Side-chain substitutions in a minibinder against a winged helix-turn-helix regulator

A phenylalanine on a helix near the N terminus was the most distinctive residue of the site on this target, a bacterial winged helix-turn-helix transcriptional regulator. The starting design, a 71-residue minibinder, gathered nonpolar side chains from its second and third helices around that ring. All structures and binding outcomes described here came from computation, not from experiment.

Target sequence: MDKNEVANIFKALGDKSRLEIISLLKEQEKCACKLLEQLNISQSTLSHHMKILADAKLIHVKKEGRWMHYSLNHELFDRLSDIAKSI

Starting binder sequence: DDEDEEIEELEKEVNELIKKFKNIDDPESKELYSAITGQLKSNLEEIKEKDPKFYIFLLRLMKAVLIKFAQ

Folding the sequences together gives this model.
Amino acid sequence: MDKNEVANIFKALGDKSRLEIISLLKEQEKCACKLLEQLNISQSTLSHHMKILADAKLIHVKKEGRWMHYSLNHELFDRLSDIAKSI
Amino acid sequence: DDEDEEIEELEKEVNELIKKFKNIDDPESKELYSAITGQLKSNLEEIKEKDPKFYIFLLRLMKAVLIKFAQ
Repeated sequence: MDKNEVANIFKALGDKSRLEIISLLKEQEKCACKLLEQLNISQSTLSHHMKILADAKLIHVKKEGRWMHYSLNHELFDRLSDIAKSI
Repeated sequence: DDEDEEIEELEKEVNELIKKFKNIDDPESKELYSAITGQLKSNLEEIKEKDPKFYIFLLRLMKAVLIKFAQ
């Protein structure tokens, strides 16, 4: 993982709403409807945050029926965990 | 207690590493520096309280990245 990839990850995590989204997704995959309810934010605000997280590859996005579903990219988080533990 | 001690040690280490890193001139390093210092300043206080294990994970990640790219 190079400097640019890591910088993009830290930028994506540099917001309290996005940090909360990651914490909620650690529990399980969630639909957009559930995240809107738990975060008490607008749909446009959630969409904005999820684009930033997806562009940093921190989450997977899938449309299932009428709703978007979001999950952690566990492969990336496992790599990040290995890096964090290497020291 | 044990988590509080780990947090204090990690915060000190990350701060010392940031001092070394800020003198690196290449654009990729400056971008990483900005991302790390923005992360530390902007939102970590709430995460430290709400999800201390995630806060520790973030500090360890910052430390590892700073060691790799600042040294």

Each candidate carried one substitution and was compared with the running best, initially the starting design.

The first candidate, A64W, enlarged a third-helix alanine that rested against target I83 and I87. With A64W, the binder was predicted to grip the target far worse. Tryptophan reached only the same isoleucines, and although binder R60 gained hydrogen bonds to the target backbone, binder L32 lost the target phenylalanine, F10. The bulky ring probably disturbed the seating of both helices.

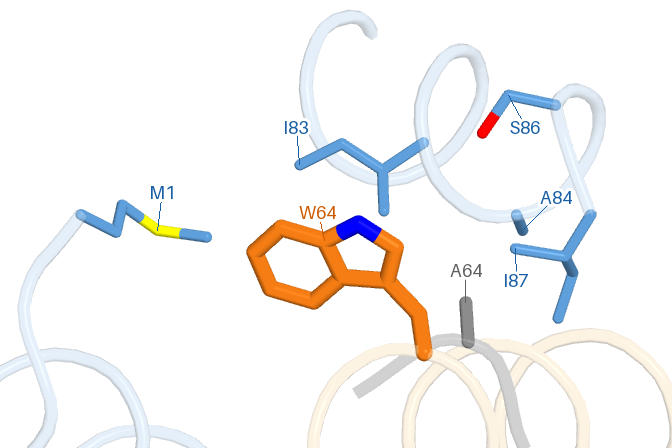
A64W is shown near target I83 and I87, with the old side chain gray, the new one orange and target residues blue. The close-ups each come from a single predicted structure, whose polar contacts are dashed; the discussion ignores those that don't recur across predictions.

L32F replaced a second-helix leucine nestled against target V6, A7 and F10. In this binder, the substitution sharply reduced predicted binding. Phenylalanine kept only V6, and the salt bridge from binder D26 to target K3 disappeared. A flat, rigid ring apparently fitted this space poorly.

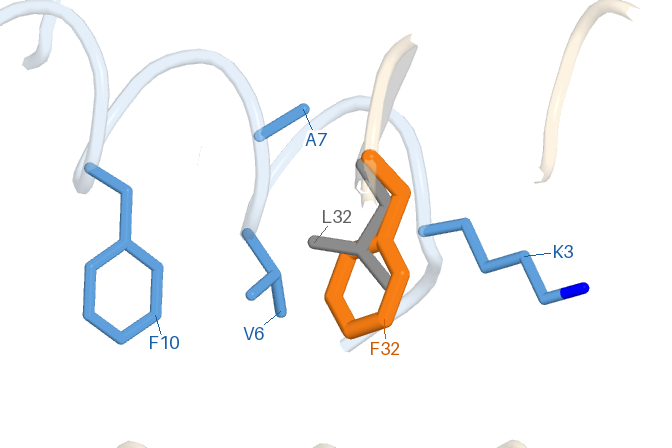
L32F is shown with target K3, V6, A7 and F10.

Next came L61Y, at a third-helix leucine touching target F10, L80 and I83. Modelled binding was diminished by it. The binder shifted, and tyrosine met target I9 and L58 instead. The original nonpolar hollow probably could not accommodate a larger side chain tipped with a hydroxyl.

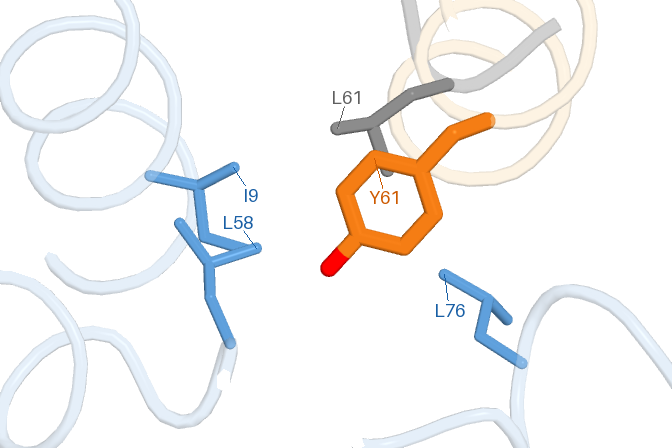
L61Y is shown with target I9, L58 and L76, the old binder overlaid on the new pose.

D26W exchanged the loop aspartate that paired with target K3. With this substitution, the computed grip was worse. Tryptophan found no lasting partner, and nearby binder E28 lost its hold on target K3 and N4. This polar edge seemed better served by a complementary charge than by a large aromatic surface.

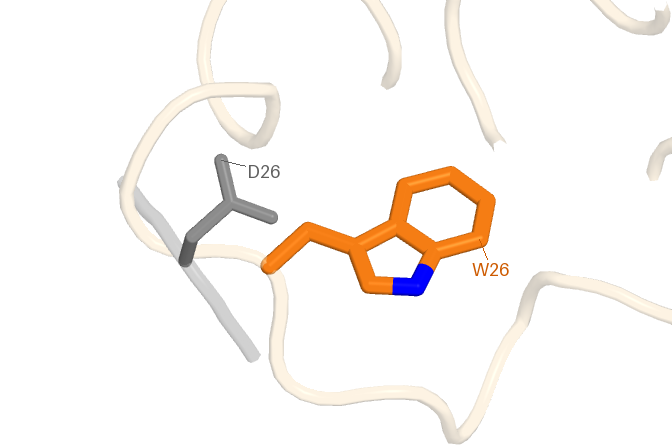
D26W is shown with the old binder overlaid on the new pose.

I36R put arginine in place of a second-helix isoleucine lying against target F10. The substitution greatly reduced predicted binding. Arginine touched F10 and target K11, but the binder moved and its E28 separated from target K3 and N4. A long, positive side chain was probably hard to house in a nonpolar cluster beside a lysine.

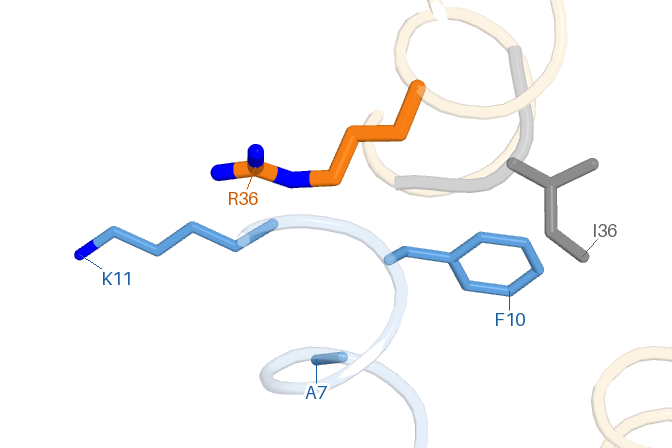
I36R is shown with target A7, F10 and K11.

S42Y altered a second-helix serine that only grazed target G14. Predicted binding was essentially unaffected. Tyrosine made no persistent contact with the target, suggesting that its extra bulk lay outside the interface.

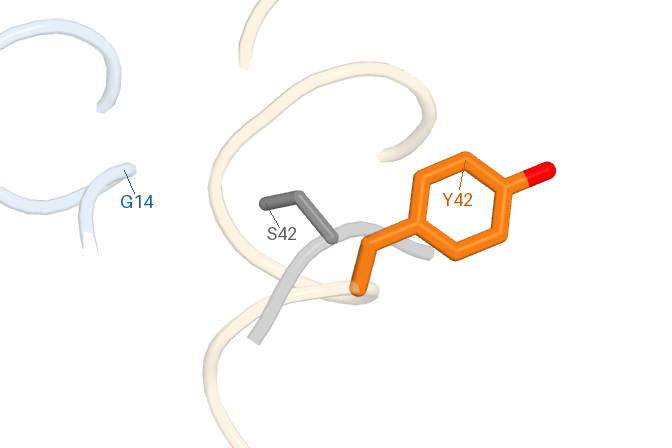
S42Y is shown with target G14.

F57Y added a hydroxyl to a third-helix ring that lay across target L80, S81 and A84. With F57Y, the binder was expected to hold the target far less well. Tyrosine kept S81, touched target F77 and hydrogen-bonded to its backbone, but left L80 and A84, while binder L61 lost target I83. The new hydrogen bond apparently could not repay the lost nonpolar packing.

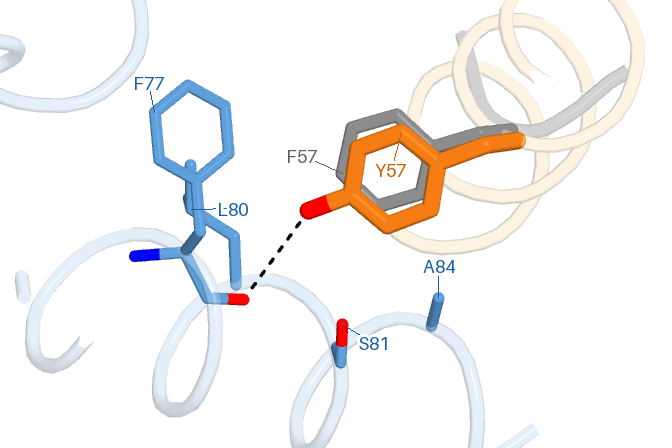
F57Y is shown with target F77, L80, S81 and A84.

L32I swapped the leucine beside target V6, A7 and F10 for its isomer. In this binder, the substitution did not appreciably alter predicted binding. Isoleucine retained those partners and also reached target K3. Set beside L32F, this suggested that the position tolerated different branching as long as the side chain stayed aliphatic and similar in size.

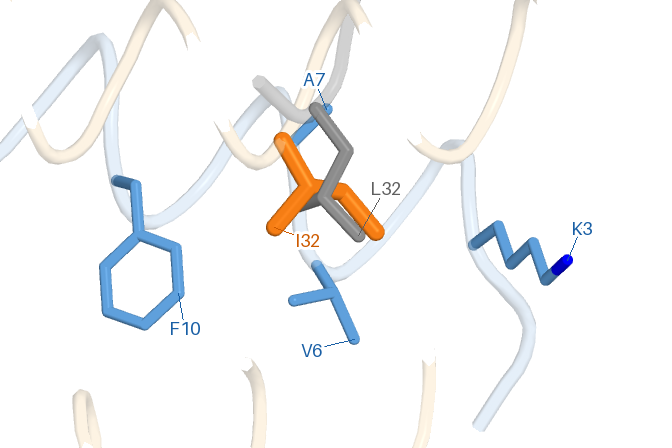
L32I is shown with target K3, V6, A7 and F10.

K63L replaced a third-helix lysine that leaned on target I87. Computed binding was diminished by it. Leucine still touched I87, binder R60 gained hydrogen bonds to the target backbone, and binder D51 lost its hydrogen bond to target S23. These mixed changes did not clearly explain the decline.

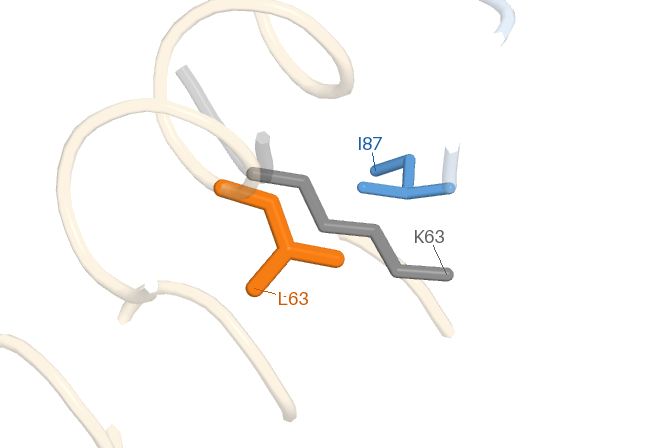
K63L is shown with target I87.

I36W enlarged the binder isoleucine adjoining target F10. With tryptophan there, the modelled grip was far worse. The new residue had no stable target contact, and the bond between binder D51 and target S23 was lost. Like arginine, tryptophan was probably too large for the space beside F10.

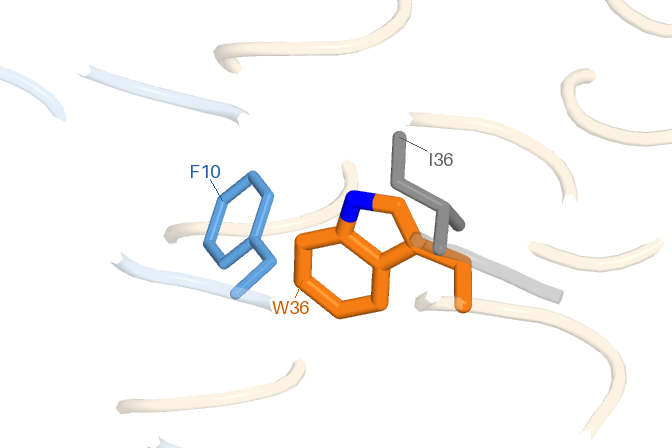
I36W is shown with target F10.

I36V shortened the same neighbor of target F10 by one carbon. The substitution left predicted binding about the same. Valine still reached F10, while contacts elsewhere were both gained and lost. Together, the variants at this position suggested a need for a compact nonpolar side chain. The starting design remained the running best.

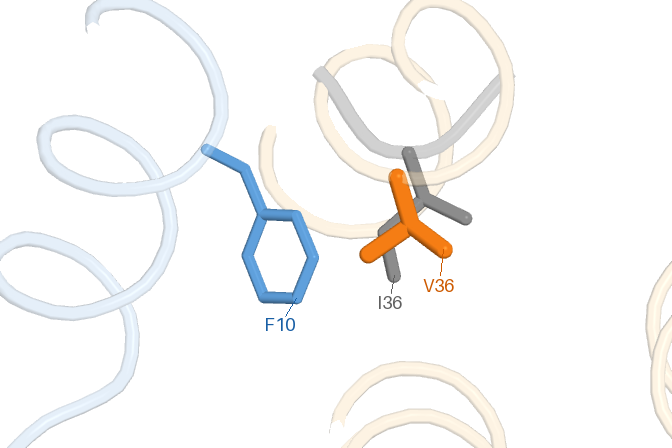
I36V is shown with target F10.

L40F changed a second-helix leucine that had no consistent contact with the target. Predicted binding was enhanced by it. Phenylalanine reached target F10 and L13, and neighboring binder Q39 settled against target G14. The ring probably filled a gap that leucine could not span, burying more nonpolar surface. L40F was carried forward in the new running best.

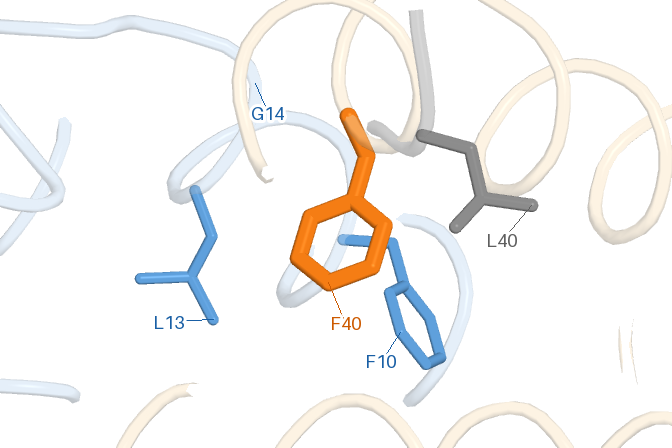
L40F is shown with target F10, L13 and G14, the old binder overlaid on the new pose.

L32F was then examined on the L40F background, where binder L32 still touched target V6, A7 and F10. With L32F added, the binder was predicted to grip far worse. The ring kept V6 and A7 but missed F10, and binder D26 again lost its salt bridge to target K3. The repeated result pointed to a local misfit that F40 did not relieve.

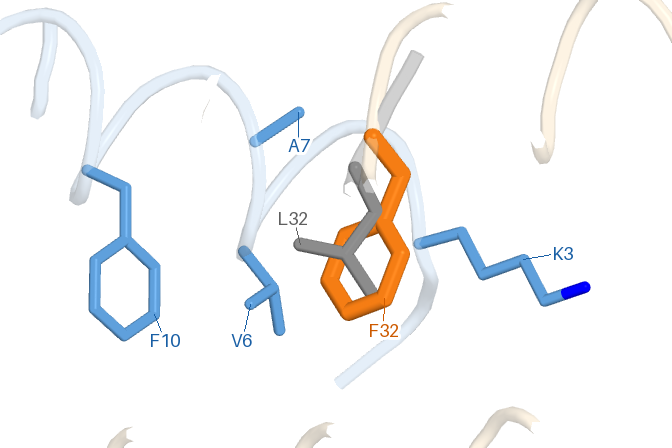
L32F is shown with target K3, V6, A7 and F10.

A35E introduced a negative charge at a second-helix alanine facing target A7 and K11. In this binder, it made little difference to computed binding. Glutamate kept both contacts, but binder E31 lost its salt bridge to K11. The new side chain may simply have displaced its neighbor from the lysine, for no net benefit.

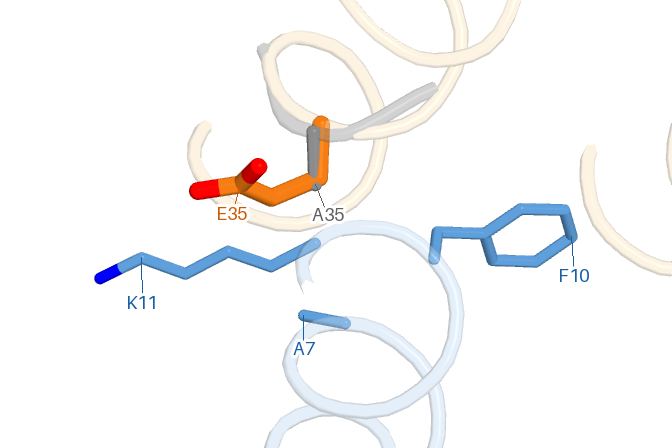
A35E is shown with target A7, F10 and K11.

M62F replaced a third-helix methionine that touched target F10. Modelled binding was greatly diminished by it. The new ring also touched F10, but binder F40 lost both F10 and target L13. The two binder rings probably competed for space, whereas flexible methionine had left room for F40.

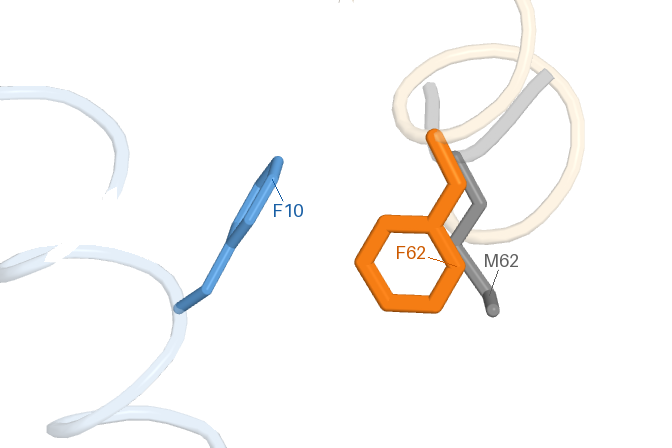
M62F is shown with target F10.

E28Q removed the charge from a second-helix glutamate that lay against target K3 and N4 and hydrogen-bonded to the latter. With E28Q, the predicted grip was about the same. Glutamine retained only K3, which suggested that the bond to N4 contributed little by itself.

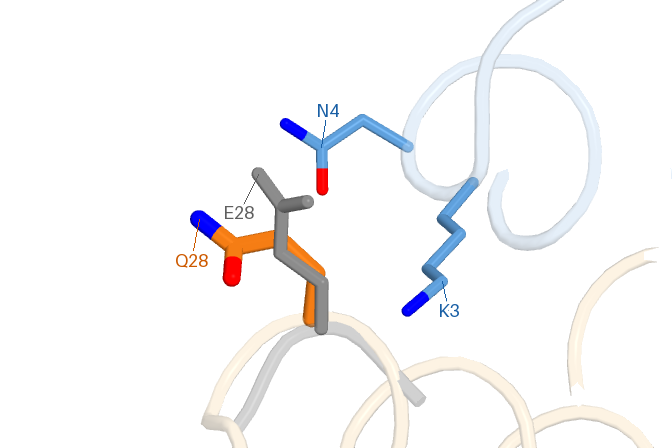
E28Q is shown with target K3 and N4.

V65S placed a small polar residue where a third-helix valine had touched target V6 and F10. In this binder, the substitution boosted predicted binding. Serine kept F10, while binder F69 took up the contact with V6. Binder A64 also reached target A84, and binder K68 hydrogen-bonded to target S86. The smaller side chain may have let the end of the helix settle closer. V65S was carried forward.

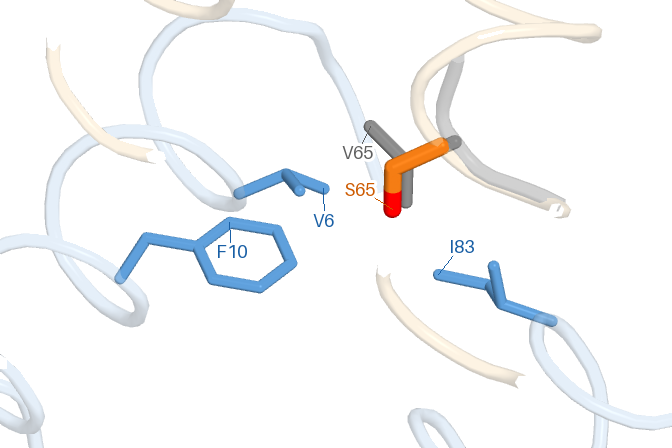
V65S is shown with target V6, F10 and I83.

The best design overall was L40F+V65S, which was predicted to bind far better than the starting design, with a confidently modelled interface.

Final binder sequence: DDEDEEIEELEKEVNELIKKFKNIDDPESKELYSAITGQFKSNLEEIKEKDPKFYIFLLRLMKASLIKFAQ

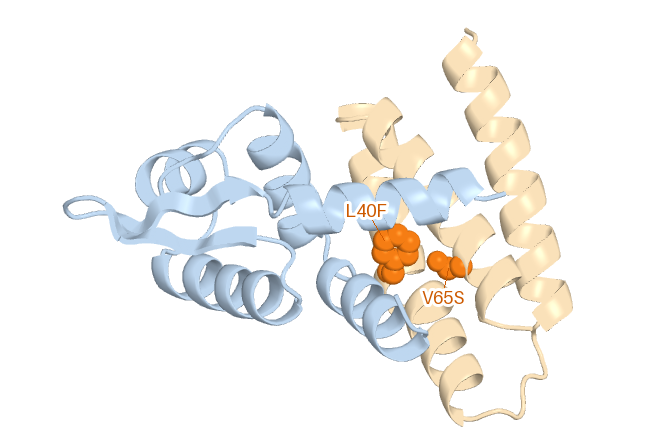
The whole final complex is shown with the target pale blue, the binder pale orange and the L40F+V65S side chains as orange spheres.

The predictions favored a closely fitted, largely nonpolar shell around target F10. On the binder, this meant leucine or isoleucine at 32, isoleucine or valine at 36, leucine at 61, flexible methionine at 62, a small serine at 65, and a phenylalanine at 40 that also reached target L13. Against the target's C-terminal stretch from L80 to I87, they favored keeping binder F57 free of a hydroxyl, A64 small and K63 a lysine. At the polar rim, they favored an aspartate at binder position 26 opposite target K3, while positions 28, 35 and 42 tolerated the substitutions tried.

The predictions disfavored larger side chains at core positions that already touched the target, namely binder 32, 36, 57, 61, 62 and 64. Added bulk helped only at position 40, where the original residue fell short of a nonpolar surface that a ring could reach.